User: Which surface of chorismate-pyruvate lyase from Verrucomicrobiota does this 91-residue minibinder cover?

Target: MNEAPRQDEDILAPLIFFYGIGSARPRVTFVQPQELADQERFLLVHDKDMTPHLREYHASEIDLDVAARARIGNYLVRASVLHRRNDGMPVEFGAIGIHLDILPEEAQQLVLEGLVPFGAILERYQVPHSSHPRGYFRISVDQRLADLLGATSGQILFGRCNELRHGSGRVLADVVEVLPRMH

Starting binder: SNEELDKLGDKLQELADKGASLAEIVDAFLELSKGLPISKGLAQFFLMYLRKQAKPDEEVKTTAVYEDAVEIDIINKKTGEIKHHIIEISD

Co-folded model of the target and the binder:
Amino acid sequence: MNEAPRQDEDILAPLIFFYGIGSARPRVTFVQPQELADQERFLLVHDKDMTPHLREYHASEIDLDVAARARIGNYLVRASVLHRRNDGMPVEFGAIGIHLDILPEEAQQLVLEGLVPFGAILERYQVPHSSHPRGYFRISVDQRLADLLGATSGQILFGRCNELRHGSGRVLADVVEVLPRMH
Amino acid sequence: SNEELDKLGDKLQELADKGASLAEIVDAFLELSKGLPISKGLAQFFLMYLRKQAKPDEEVKTTAVYEDAVEIDIINKKTGEIKHHIIEISD
């Protein structure tokens, strides 16, 4: 990590977890929403939950596959890929840091099981929350992300950093999402 | 294993809930993780955890990163005291 502003380090933290301290990471360049192409802007620039949005866009249920996770007490960080159920196509890489203690206990257990997408859990348990996008970016993916997303190393993809706040105003989660190429 | 690491994490959170300082939490982590492999990912996560636990008069700084270790300083802003720690990585 170079001399980048502190905000960039904080809002990318779940992605940095995926790579691990001291590891080379793909280059991330923050962009304004207007710099995104129409499809990427439609999928990334909104204040709704990503999972229901992707379910509607892809006309498929969305399944979760956790690639990495760590937990201390009530704080969980994980990196995952969302897939279309009908054909297994990856539709999102998501790295998320979750404050579990804000959730109902039953929701906490389901999150820890790592089988159901986080947005679907929030929906199922009617957890009051709102999205607060912190930034949008383009990324030149490396081989690790390319393998997860069915992309080519060096390919330019797009993503967002999003903060989920609980209805109480407390931060519920920090989210970094990268989308594969759209068709 | 995730079970062993989760048990370690629960003990750290108990200390934090009782008002332990960042320095005490790091000491506990280093003691409790003896004999357990610490990956680059776990080390990154632990630093994220420390930053979230820091009281207003505390700060954690990463001072050096090596292939097999991370050096950090825990700073008490009120007294100016600095404690240096090394987290060994076995990836």

Model: It covers the target's strands and turn from Arg69 to Val77, nearby His99, and a helix and loop from Ala13 to Ile21. The binder's third helix lies across this largely nonpolar patch, while its first helix meets the target's Arg69, Arg71 and the turn. All structures and binding effects here are computed, not measured.

User: What does changing the binder's lysine 52 to isoleucine do?

Model: Computed binding goes up sharply, making this the best design so far. This third-helix position keeps its contacts with the target's Tyr75 and His99 but gives up a salt bridge to Asp174. A branched, nonpolar side chain probably suits those rings better. Elsewhere, binder Gln44 gains a hydrogen bond to the target's Ala13 backbone, while binder Asp6 loses its salt bridges.

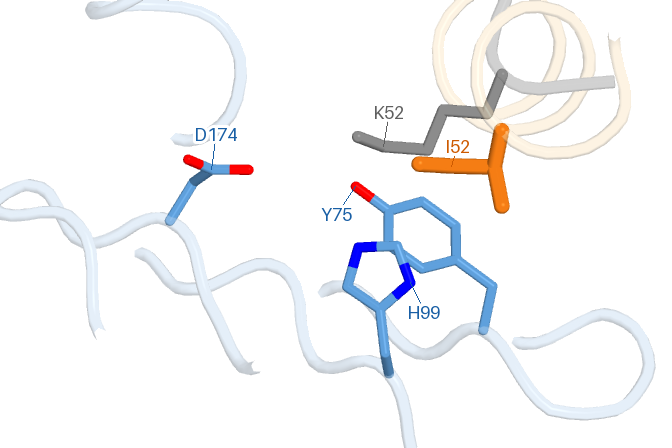
Lysine 52 (gray) to isoleucine (orange), with target Tyr75, His99 and Asp174 in blue. Only one of the repeated predictions is pictured each time, with dashes for its possible hydrogen bonds; some don't hold up in repeat predictions, and the text doesn't count them.

User: On that design, what about methionine 48 to leucine?

Model: Predicted binding is much weaker. From the third helix, methionine reaches the target's Ala13, Pro14 and Val77, whereas leucine only grazes Ala13. The longer, more flexible chain seems necessary to span this patch, so methionine stays.

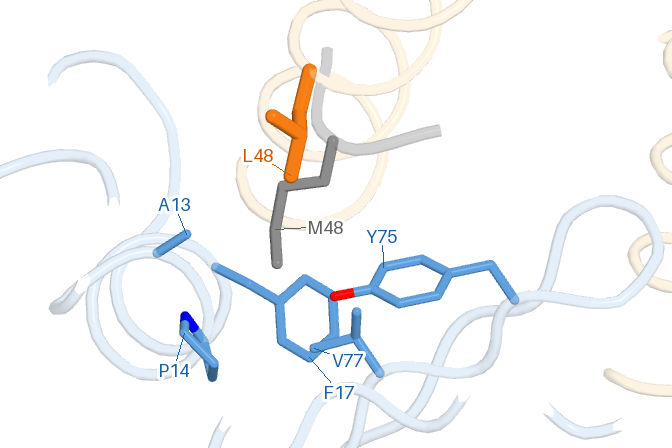
Methionine 48 to leucine, near target Ala13, Pro14 and Val77.

User: And isoleucine 52 to methionine?

Model: The calculation disfavors it, and isoleucine remains. Both side chains rest against the target's Tyr75 and His99, so the contacts do not explain the difference.

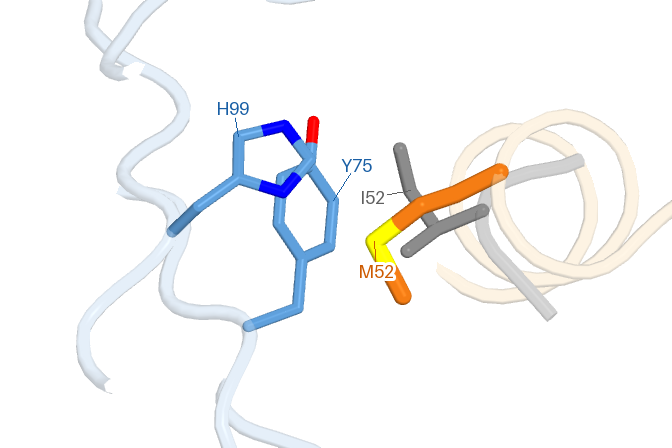
Isoleucine 52 to methionine, beside target Tyr75 and His99.

User: How does glutamine 44 to leucine fare?

Model: Computed binding drops steeply. Glutamine, in the third helix, touches the target's Ile16, Phe17 and Ile21 and hydrogen-bonds to the Ala13 backbone. Leucine's side chain cannot form that bond, a possible cause, though the mutant cannot be placed reliably on the target.

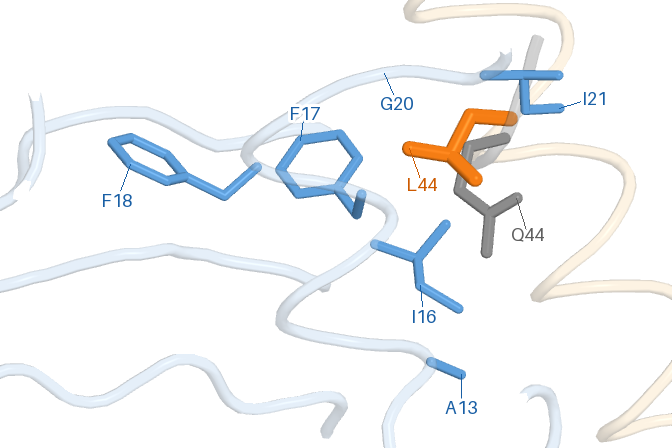
Glutamine 44 to leucine, with target Ala13, Ile16, Phe17 and Ile21.

User: What about lysine 40 to arginine?

Model: Predicted binding is about the same, so lysine stays. At this third-helix position, both touch the target's Gly20 and bond backbone to backbone with Ile21. Arginine adds packing and another hydrogen bond with Ile21, without evident benefit.

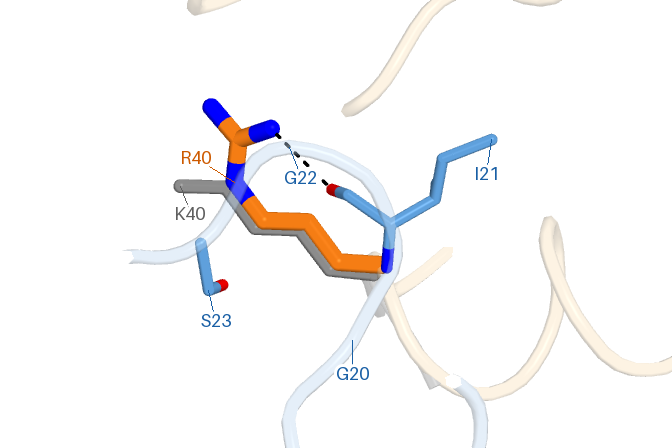
Lysine 40 to arginine, beside target Gly20 and Ile21.

User: And glycine 41 to phenylalanine?

Model: It is strongly disfavored by the calculation. Glycine, on the third helix, just brushes the target's Phe17 and Gly20, while the ring reaches Phe17, Phe18 and Ala68 through Ala70. However, binder Gln44 loses its hydrogen bond and binder Met48 leaves the target's Pro14, suggesting that the bulk disturbs the helix's seating.

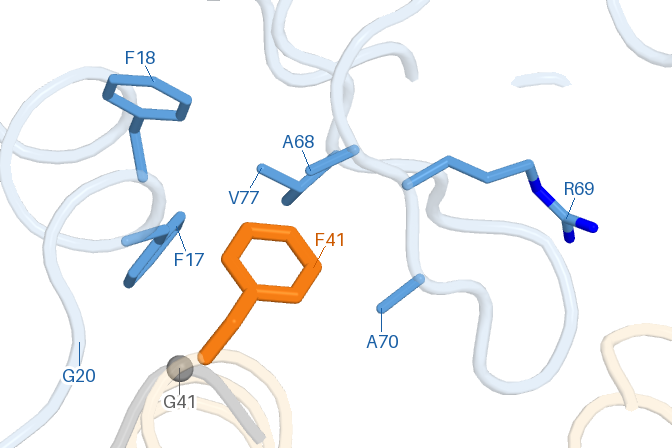
Glycine 41 to phenylalanine, among target Phe17, Phe18, Arg69 and Ala70.

User: What happens with tyrosine 49 to valine?

Model: Computed binding falls a long way. Tyrosine extends from the third helix to the target's Ile72. Valine is shorter and less suited to helices, either of which might matter, but the mutant's modelled position is too uncertain to tell.

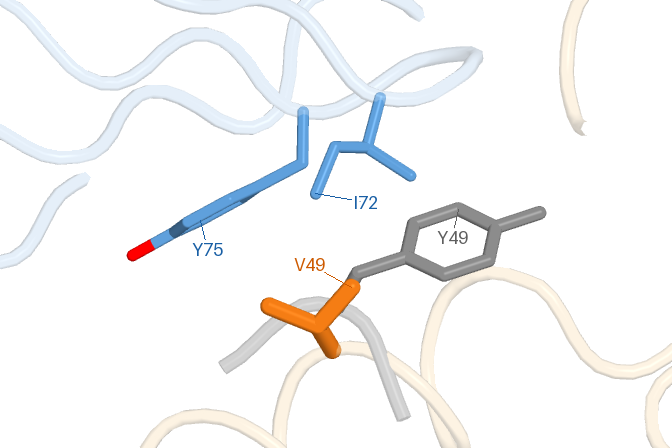
Tyrosine 49 to valine, near target Ile72 and Tyr75.

User: How about lysine 40 to tyrosine?

Model: This mutant has far weaker predicted binding. Tyrosine still meets the target's Gly20, but the backbone bond to Ile21 is gone. The binder shifts, gaining some polar contacts but losing those of its Met48 with target Val77 and its Val65 with target Ile21, plus its Gln44 hydrogen bond. Since arginine is tolerated, the site may prefer a flexible, positively charged chain.

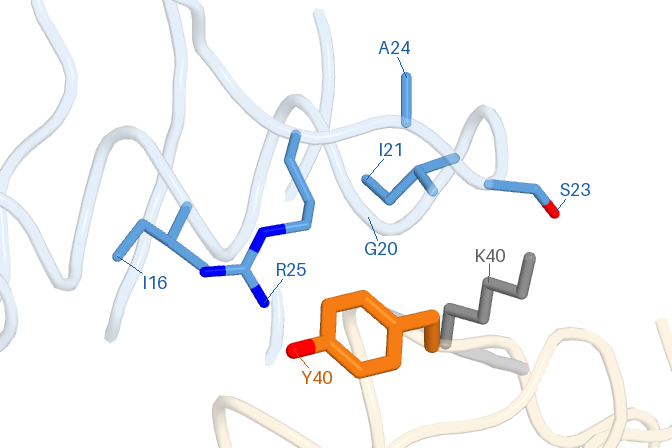
Lysine 40 to tyrosine, with target Gly20, Ile21 and Ser23.

User: And glutamine 44 to arginine?

Model: The calculation heavily disfavors it. No dependable bound arrangement emerges, so the new contacts are unknown. With leucine also faring poorly, glutamine's size and neutral amide appear to suit the space beside the target's Ala13 and Phe17.

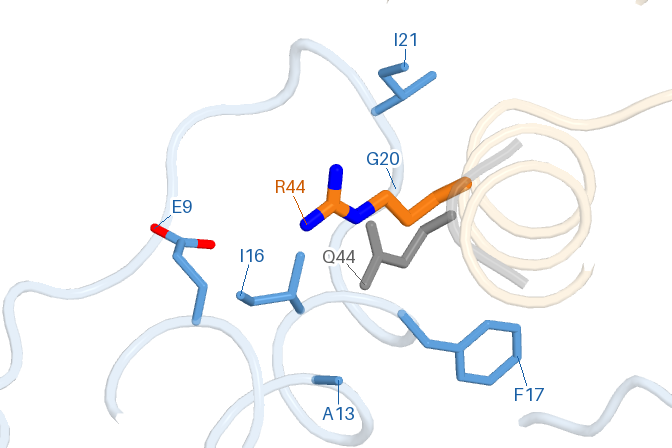
Glutamine 44 to arginine, near target Ala13, Ile16 and Phe17.

User: What does glycine 41 to tyrosine do?

Model: Predicted binding is much weaker. Where glycine made only glancing contact, tyrosine lies against the target from Phe17 to Gly20. Both aromatic replacements add contacts yet do badly, perhaps because the helix needs a close approach here.

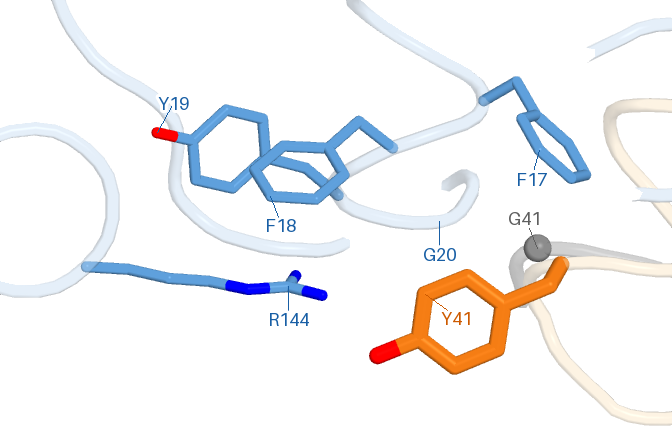
Glycine 41 to tyrosine, with target Phe17, Phe18, Tyr19 and Gly20.

User: What about glutamine 13 to serine?

Model: Computed binding goes down sharply. Glutamine, in the first helix, sits against the target's Gly73, while serine only skims Ile72, Gly73 and Asn74, probably being too short to cover the turn. Binder Gln44 also loses its hydrogen bond. The best design so far still carries only the change to Ile52.

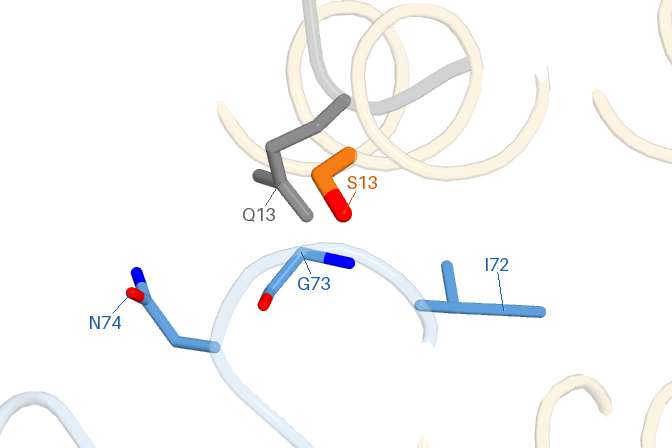
Glutamine 13 to serine, beside target Ile72, Gly73 and Asn74.

User: And leucine 42 to tyrosine?

Model: Predicted binding is stronger, and the change is carried forward. Leucine has no consistent contact with the target, but tyrosine reaches from the third helix to its Ala70, plausibly widening the covered surface. Binder Asp6 also regains a salt bridge with target Arg69.

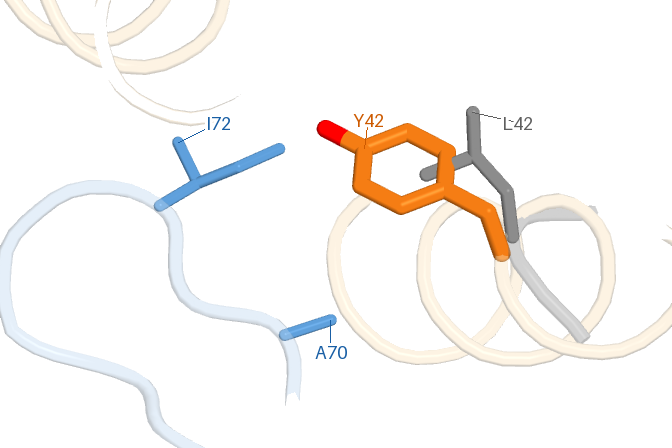
Leucine 42 to tyrosine, near target Ala70 and Ile72.

User: How does aspartate 6 to glutamate fare?

Model: Computed binding is essentially unchanged, so aspartate stays. The longer acid on the first helix pairs with the target's Arg71 as well as Arg69. Meanwhile binder Met48 loses touch with target Val77, which may offset the gain.

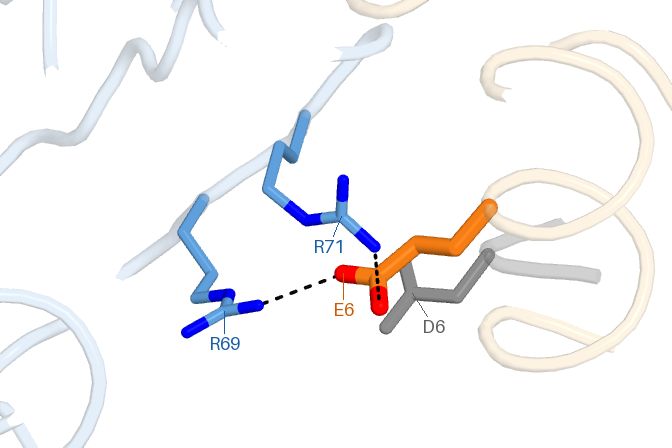
Aspartate 6 to glutamate, with target Arg69 and Arg71.

User: What about asparagine 2 to tyrosine?

Model: The calculation has no clear preference, and asparagine is kept. Tyrosine leans on the target's Arg69, which asparagine hardly reaches. Contact from this tip of the first helix seems to count for little.

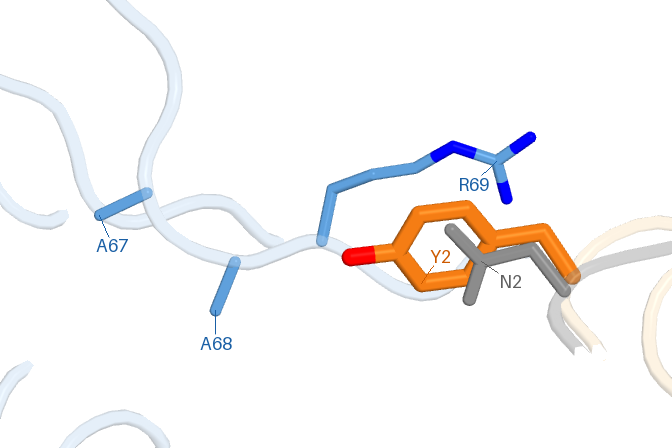
Asparagine 2 to tyrosine, near target Ala67, Ala68 and Arg69.

User: And phenylalanine 45 to leucine?

Model: This is favored by the calculation and becomes the best design so far. At the center of the interface, leucine keeps the target's Ala70, Arg71, Ile72, Tyr75 and Val77 but lets go of Phe17. Binder Gly9 and Gln13 gain hydrogen bonds to the target backbone at Gly73 and Asn74, respectively. Removing the ring may let the first helix settle against the turn.

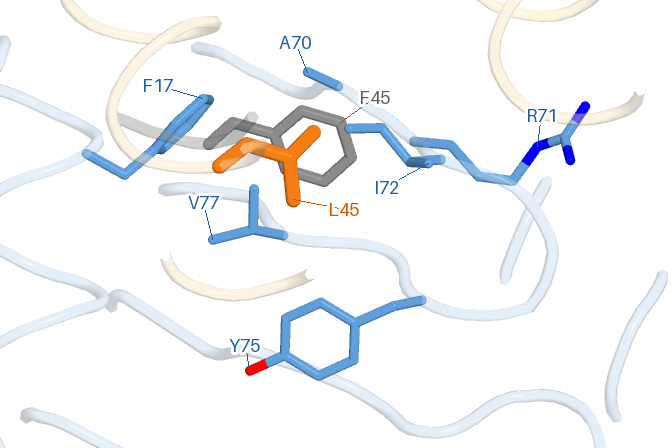
Phenylalanine 45 to leucine, among target Phe17, Ile72, Tyr75 and Val77.

User: What does leucine 45 to methionine do?

Model: Predicted binding holds about level, so leucine remains. Methionine keeps the same partners and recovers the target's Phe17, while binder Gly9 loses its backbone bond. Either aliphatic chain apparently fits.

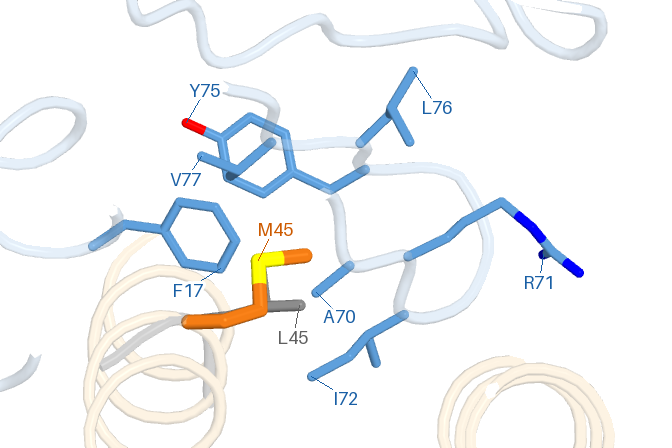
Leucine 45 to methionine, among target Phe17, Ile72, Tyr75 and Val77.

User: Which design is best overall?

Model: The one combining lysine 52 to isoleucine, leucine 42 to tyrosine and phenylalanine 45 to leucine. Its predicted binding is far stronger than the starting design's, and its interface is modelled with confidence.

Its sequence: SNEELDKLGDKLQELADKGASLAEIVDAFLELSKGLPISKGYAQLFLMYLRIQAKPDEEVKTTAVYEDAVEIDIINKKTGEIKHHIIEISD

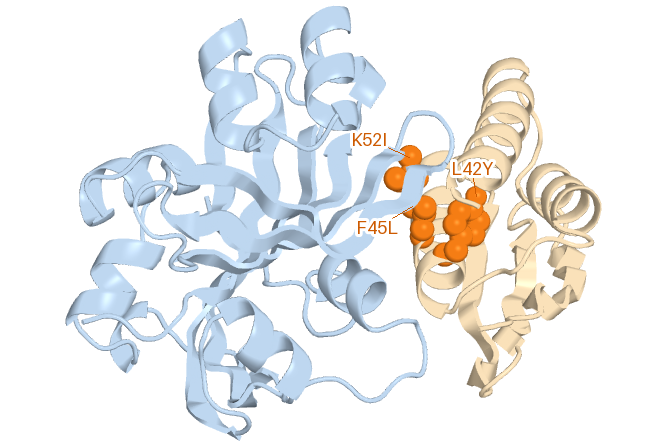
The final complex, with the target pale blue, the binder pale orange and the changed side chains as orange spheres.

User: What does this target want from a binder?

Model: The predictions favor a largely nonpolar helix face over the target's Ala70, Ile72, Tyr75 and Val77. On the binder, that means leucine or methionine at 45, isoleucine at 52, methionine's reach at 48, and tyrosines at 42 and 49. Around this core, they favor binder Gln13 and Gln44, which hydrogen-bond to the target's backbone, and lysine or arginine at 40. Binder Asp6 and Asp10 pair with the target's arginines, though extra contact along that edge brings no computed gain.

The calculations argue against aromatic rings at binder positions 40 and 41, leucine or arginine at 44, and the shorter side chains tried at 13, 48 and 49. Added contacts alone do not ensure stronger predicted binding; how the helices sit appears to matter more.